Substitutions in a nanobody against a spider endonuclease/exonuclease/phosphatase domain

The surface covered by the nanobody in this study consisted mainly of a helix and a neighbouring strand, where charged side chains lay beside aromatic and aliphatic ones. It belonged to an endonuclease/exonuclease/phosphatase domain-containing protein from Araneus ventricosus. All structures and effects on binding described here were predicted by computer, and none was measured at the bench.

Target sequence: MALKIVSWNCHGLQTQKEDIESIINKFQPICLGLQETYLKPHLSAKFKNYITQRNDFQHGSRASGGVACLTSWQMPSKPILLNTQLQADAIQIQLGSRITVCYLYLPPRDHIEQRHLDELIRQLPSPFFLQGDLNGHNSLG

Starting nanobody sequence: QVQLQESGGGLVQAGGSLRLSCAVSGILVSKNIMYWYRQAPGKQRELVAIILRKGFTVYADSAKGRFTISRDNTKNTVYLQMDNLKPEDTAVYYCNAFVDGRDYWGQGTQVTVSS

This is the structural model for those sequences.
């Protein structure tokens, strides 16, 4: 019954918004990571009682990939500012103890270098968890 | 009034297959998220599969690659196809809907997998 920290590749946030709201209502997650949000920069991604942190990606004029982190507004939390080209969001939450959660999306056709992953991990305060859709890029610790 | 009724459980040998059905009334399976759960003896009830309103599916790690959730909108029925069954899949399987802040459950159907 511990669906407090959840990750979901939603295949389009706006298309799936009603279902995302229903999942939130049923499971009441503390933190919900979404991958493949496909948000253009000016589109809204607001959810009642949740704070949205997002990182949008584009190829030309089209949305491409994207990640978001929805955190319950009642949970003491602090966004972690990441300096990375990876599709990632990170947040520090107080869940019994202080924990960092990083949601990561690794597109299946992208070449991912270990040094870029190492640089991301170095930015995450300990203790931390990595979650998300890694599409077979299995070298993360 | 939302009602869910599971069927299709039974005894099956390891490596075999079963298809569970959930007959639904009071709501449309095409317009609601539908869930399958299971509960093994002495364990907490656990999520197995989800089918979203748009037809996307989500699976627990234990079910991926072996189980398929689906629906028939004309019969208002949700299915769970279970292939390559293992003894650890032995459990009571429940259909579930969450509507207007409430969970609705069926009575469950027993699946027993022998070696």
């Amino acid at each position: 019954m511990a669906l407090k920290i959840v990750s979901w590749n939603c295949h389009g946030l706006q298309t799936q918004k009603e279902d995302i709201e229903s999942i939130i209502n049923k499971f009441q997650p503390i933190c919900l990571g979404l991958q493949e949000t496909y948000l253009k920069p000016h589109l809204s991604a607001k959810f009642k009682n949740y704070i949205t942190q997002r990182n949008d990606f584009q190829h030309g004029s089209r949305a491409s990939g994207g990640v978001a982190c929805l955190t319950s507004w009642q949970m003491p939390s602090k966004p972690i500012l990441l300096n990375t080209q990876l599709q990632a969001d990170a947040i520090q939450i107080q869940l019994g103890s202080r924990i960092t959660v990083c949601y990561l999306y690794l597109p299946p056709r992208d070449h991912i270098e270990q040094r870029h992953l190492d640089e991301l991990i170095r930015q995450l305060p300990s203790p931390f968890f990595l979650q998300g859709d890694l599409n077979g890029h299995n070298s993360l610790g | 009034q939302v009602q869910l009724q599971e069927s299709g459980g039974g005894l099956v040998q390891a490596g075999g297959s079963l298809r569970l059905s959930c007959a639904v009334s009071g709501i449309l399976v095409s317009k609601n998220i539908m869930y399958w759960y299971r509960q093994a003896p002495g364990k907490q009830r656990e999520l197995v599969a989800i089918i979203l309103r748009k037809g996307f599916t989500v699976y627990a790690d234990s079910a991926k690659g072996r189980f398929t959730i689906s629906r028939d909108n004309t019969k208002n029925t949700v299915y769970l196809q279970m292939d390559n069954l293992k003894p650890e899949d032995t459990a009571v399987y429940y259909c579930n809907a969450f509507v207007d802040g409430r969970d609705y459950w069926g009575q469950g159907t027993q699946v027993t997998v022998s070696s």

Residues were numbered sequentially along each chain, without an antibody numbering scheme, and belong to the binder unless marked as the target's. In the starting model, CDR1 lay against target D19, I23, K26 and F27. CDR2 reached from target W8 to the acidic pair E18 and D19, and CDR3 gathered around target K26. Each candidate was made from the best design so far, called the working design, and compared with it.

The first candidate carried V58K, at a CDR2 valine that only grazed target W8. The substitution was predicted to be beneficial, and this became the working design. The lysine formed a hydrogen bond to the backbone of target S7, probably because its length brought a donor within reach of the strand.

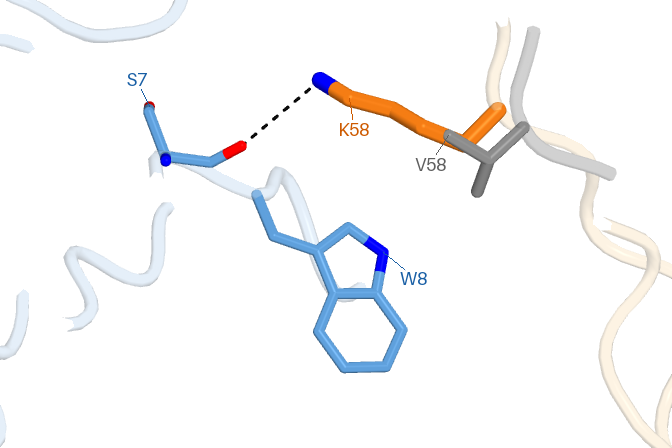
V58K beside target S7 and W8, with the old side chain in gray, the new one in orange and target residues in blue. Here and below, any dashes link polar atoms that lie close in one sampled model; only those that persist from model to model count as bonds in the text.

K58S+N96W+D103Y replaced that lysine and two CDR3 partners of target K26: N96, which hydrogen-bonded to it, and D103, which formed a salt bridge. Predicted binding was about the same, and the working design was retained. The nanobody, however, adopted a different pose. S58 bonded to target D118, W96 lay against target I99, F128 and F129, and Y103 met target L95 and I99. The tie therefore said little about what the original site tolerated.

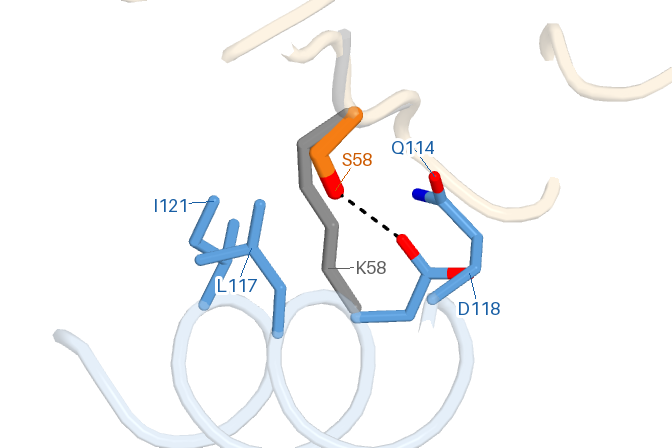
K58S near target Q114, L117, D118 and I121, with the old binder laid onto the new pose.

K54H+N96D+D103Q altered the same partners of target K26, together with K54, a CDR2 residue in light contact with target T15, Q16 and D19. It was a far poorer predicted binder and could not be placed reliably on the target. Disturbing the bonds to target K26 was a plausible cause, although no substitution was tested alone.

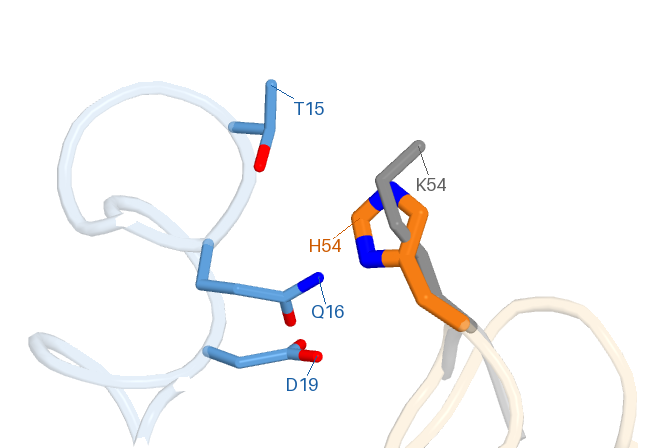
K54H with target T15, Q16 and D19.

In F56K+D103L, CDR2 gave up a ring that rested on target H11 and Q16, and CDR3 gave up its salt bridge to target K26. Predicted binding was much weaker, with no dependable pose. Leucine cannot pair with a charge, which may have contributed.

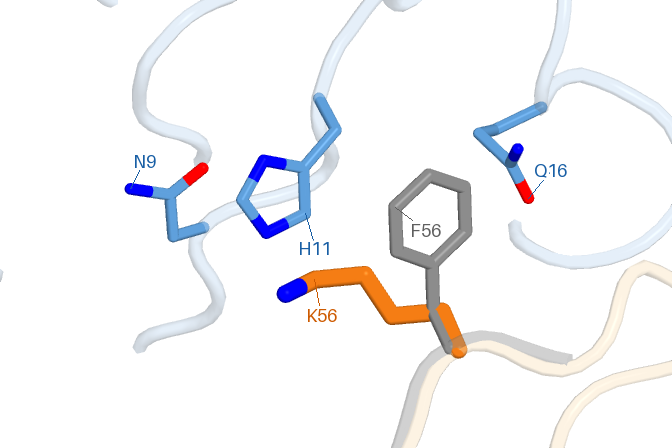
F56K near target N9, H11 and Q16, with the variant laid onto the earlier design's pose.

G101S changed a CDR3 glycine that had no consistent contact with the target. It was predicted to be neutral and was not kept. The serine likewise found no partner.

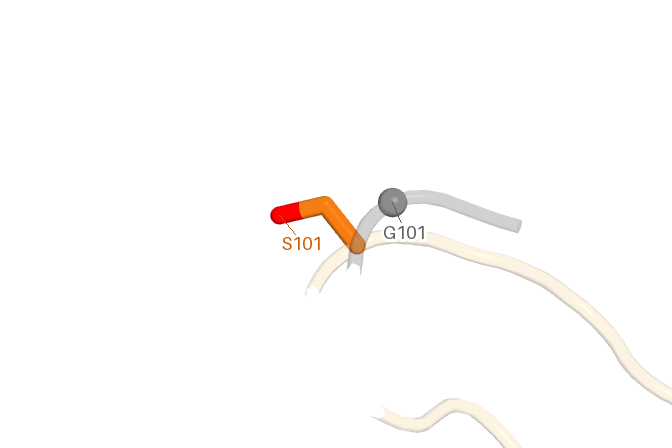
G101S, with no target residue close enough to be drawn.

Y35E+K54Y replaced the CDR1 tyrosine lying on target I23, K26 and F27, along with the lightly engaged K54. The modelled interface deteriorated severely, and no convincing pose remained. A carboxylate beside nonpolar side chains or a bulky ring at position 54 could each have been responsible.

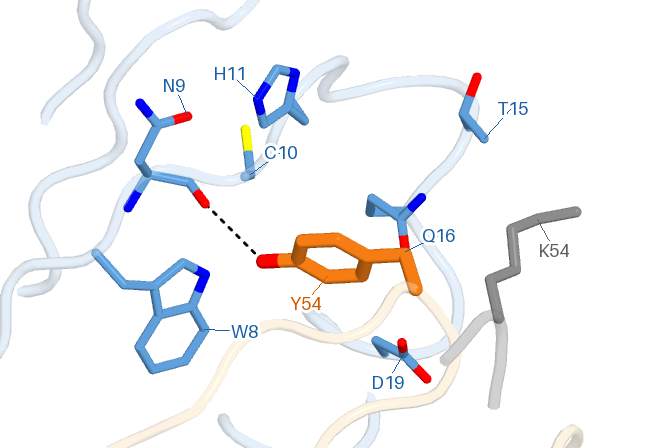
K54Y among target residues including W8, H11, T15, Q16 and D19.

I33M lengthened a CDR1 side chain that sat against target D19 and I23. Predicted binding was weaker. Methionine kept those neighbours, and framework Y37 and L47 gained contacts with target K26 and F27, respectively, but Y35 lost target I23. The more rigid, branched isoleucine may have seated CDR1 better on the helix.

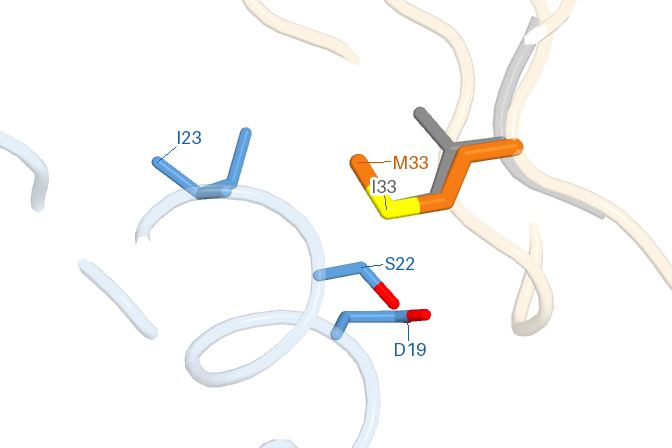
I33M with target D19, S22 and I23.

F56I+F98G+D103P removed the ring on target H11 and Q16, a CDR3 ring on target N25 and K26, and the salt bridge to that lysine. The combination was predicted to be strongly deleterious and gave no reliable placement. Glycine and proline probably left target K26 poorly covered, and both can alter the shape of a loop.

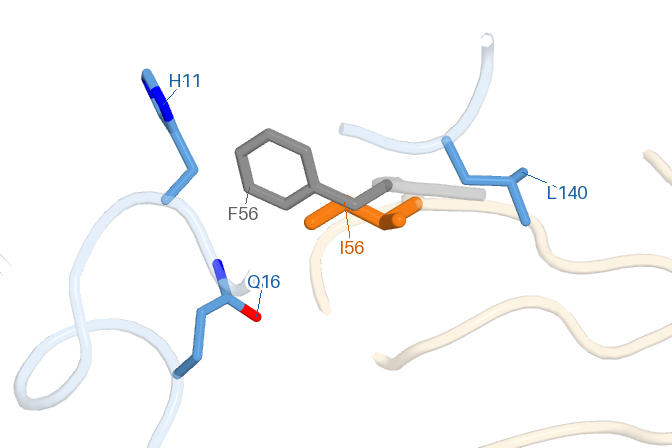
F56I with target H11, Q16 and L140.

Y35D changed only the tyrosine covering target I23, K26 and F27. This candidate was a much poorer predicted binder. The aspartate formed a salt bridge with target K26, and L47 and I50 reached target F27, but I33 shifted from target D19 and I23 to target S22. A new charge pair apparently could not replace a broad ring on the nonpolar part of the helix.

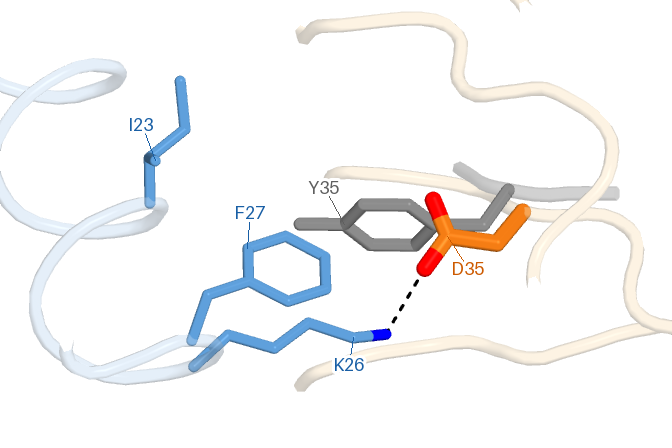
Y35D with target I23, K26 and F27.

F56S took away the ring resting on target H11 and Q16. Predicted binding was essentially unchanged, and the working design stood. Serine made no lasting contact, while R53 gained a hydrogen bond to the backbone of target E18. The ring thus seemed dispensable, which cast suspicion on the CDR3 substitutions that had accompanied F56K and F56I.

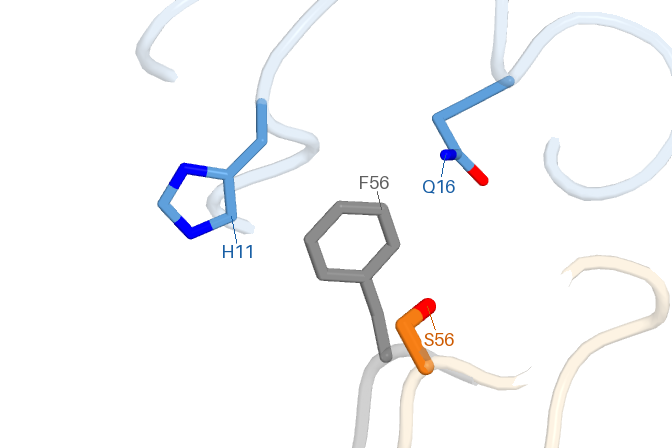
F56S with target H11 and Q16.

L28T+F98Y+D100G added a hydroxyl to the ring on target N25 and K26 and changed two loop residues that lacked stable target contacts. The set was predicted to be neutral and was not adopted. Y98 preserved the packing and bonded to the backbone of target N25, and Y37 bonded to target K26. Such hydrogen bonds may yield little when they merely replace bonds to water.

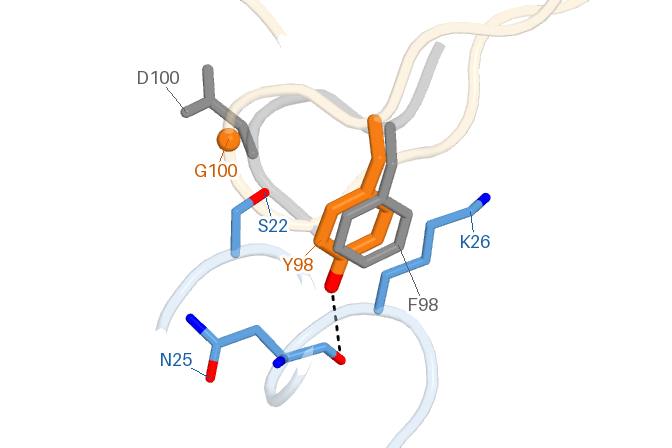
F98Y and D100G with target S22, N25 and K26.

L52H+R53K+F98A replaced a CDR2 leucine on target W8 and D19, the arginine paired with target D19, and the ring on target N25 and K26. Predicted binding was far weaker, and the model found no settled pose. Nonpolar packing was probably weakened in both loops, though the effects could not be separated.

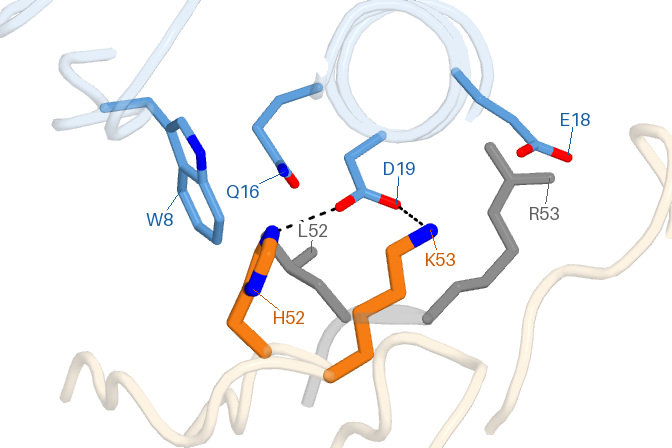
L52H and R53K with target W8, Q16, E18 and D19.

L52F+F56S+F98Y enlarged the leucine on target W8 and D19, and revisited the rings on target H11 and Q16 and on target N25 and K26. The modelled interface improved, and all three substitutions entered the working design. F52 kept the leucine's contacts and also reached target I23, S56 had no regular partner, and Y98 again bonded to the backbone of target N25. Because F56S and F98Y had appeared in neutral candidates, fuller packing by F52 was the likeliest explanation, but it was not isolated.

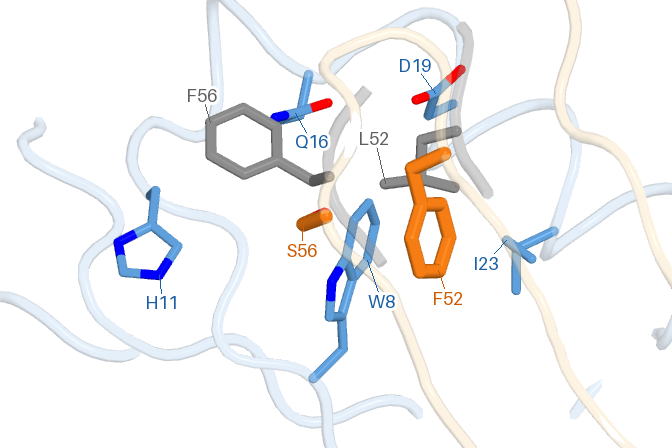
L52F and F56S with target W8, H11, Q16, D19 and I23.

K58I+D100G exchanged the lysine bonded to the backbone of target S7 and an aspartate with no steady partner. The candidate was a better predicted binder and became the working design. I58 packed against target W8, S56 now touched and hydrogen-bonded to the same tryptophan, and L47 met target L3. G100 remained unengaged, and Y98 lost its bond to target N25. Enclosing the tryptophan probably outweighed the lost hydrogen bonds, with isoleucine reaching farther than the original valine, although an effect of G100 could not be excluded.

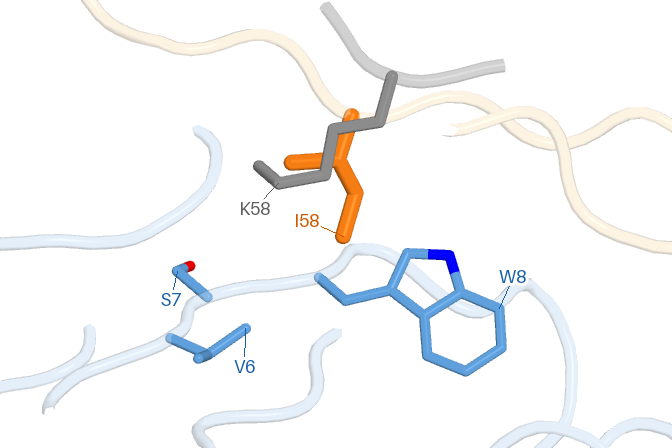
K58I with target V6, S7 and W8.

Y98E put a carboxylate in place of the ring lying on target N25 and K26. It was predicted to be highly deleterious. E98 formed a salt bridge with target K26 and L47 reached target F27, yet I33 and Y35 both lost target I23, and S56 lost a bond to the backbone of target N9. As with Y35D, trading a ring for a charge seemed to unsettle packing elsewhere.

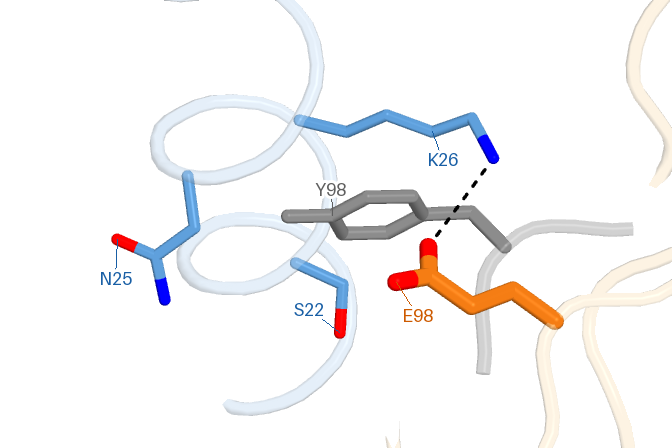
Y98E with target S22, N25 and K26.

F52L+S56D shrank the side chain on target W8, D19 and I23 and replaced the serine bonded to target W8 and N9. Predicted binding was weaker. L52 kept the same neighbours, D56 bonded to target H11 and Q16, and R53 and K54 gained contacts along the helix. However, I33 and Y35 parted from target I23, and Y98 from target N25, suggesting that the mostly polar gains did not repay the lost packing.

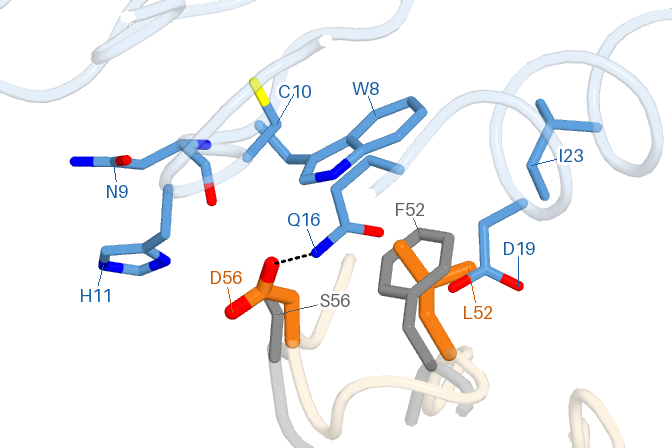
S56D and F52L among target residues including W8, N9, H11, Q16, D19 and I23.

I33F+F52L+D103G changed the isoleucine on target D19 and I23, the phenylalanine between target W8 and the helix, and the aspartate paired with target K26. The modelled interface deteriorated sharply, leaving no trustworthy pose. Crowding at position 33, thinner packing at 52 and the missing salt bridge were all possible causes.

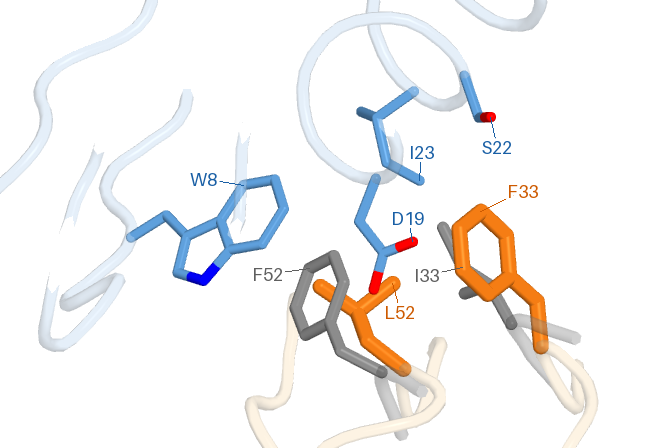
I33F and F52L with target W8, D19, S22 and I23.

The best design overall was the one produced by K58I+D100G. It differed from the start by L52F+F56S+V58I+F98Y+D100G and was a far better predicted binder, with a confidently modelled interface.

Final nanobody sequence: QVQLQESGGGLVQAGGSLRLSCAVSGILVSKNIMYWYRQAPGKQRELVAIIFRKGSTIYADSAKGRFTISRDNTKNTVYLQMDNLKPEDTAVYYCNAYVGGRDYWGQGTQVTVSS

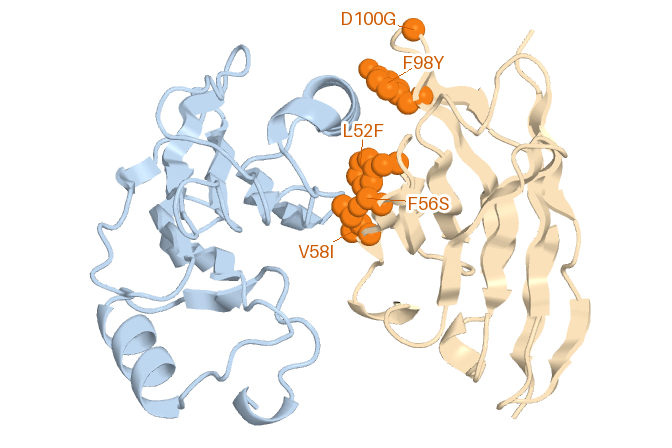
The whole final complex, with the target in pale blue, the binder in pale orange and the side chains that differ from the start as orange spheres.

Taken together, the predictions favored close nonpolar packing over target W8, I23 and F27, supplied by branched I33 and I58 and aromatic Y35 and F52, with a small serine at 56 bonding beside the tryptophan. Complementary charges flanked this patch. R53 paired with target E18 and D19, while N96, D103 and an aromatic ring at 98, either phenylalanine or tyrosine, surrounded target K26. R53, N96 and D103 were never changed alone, but every candidate lacking D103 lost its pose or moved to another site. Positions 28, 100 and 101 made no steady contribution to the contact surface. The predictions disfavored methionine at 33 and, much more strongly, acidic residues in place of the rings at 35 and 98, where a new salt bridge came at the cost of packing on target I23.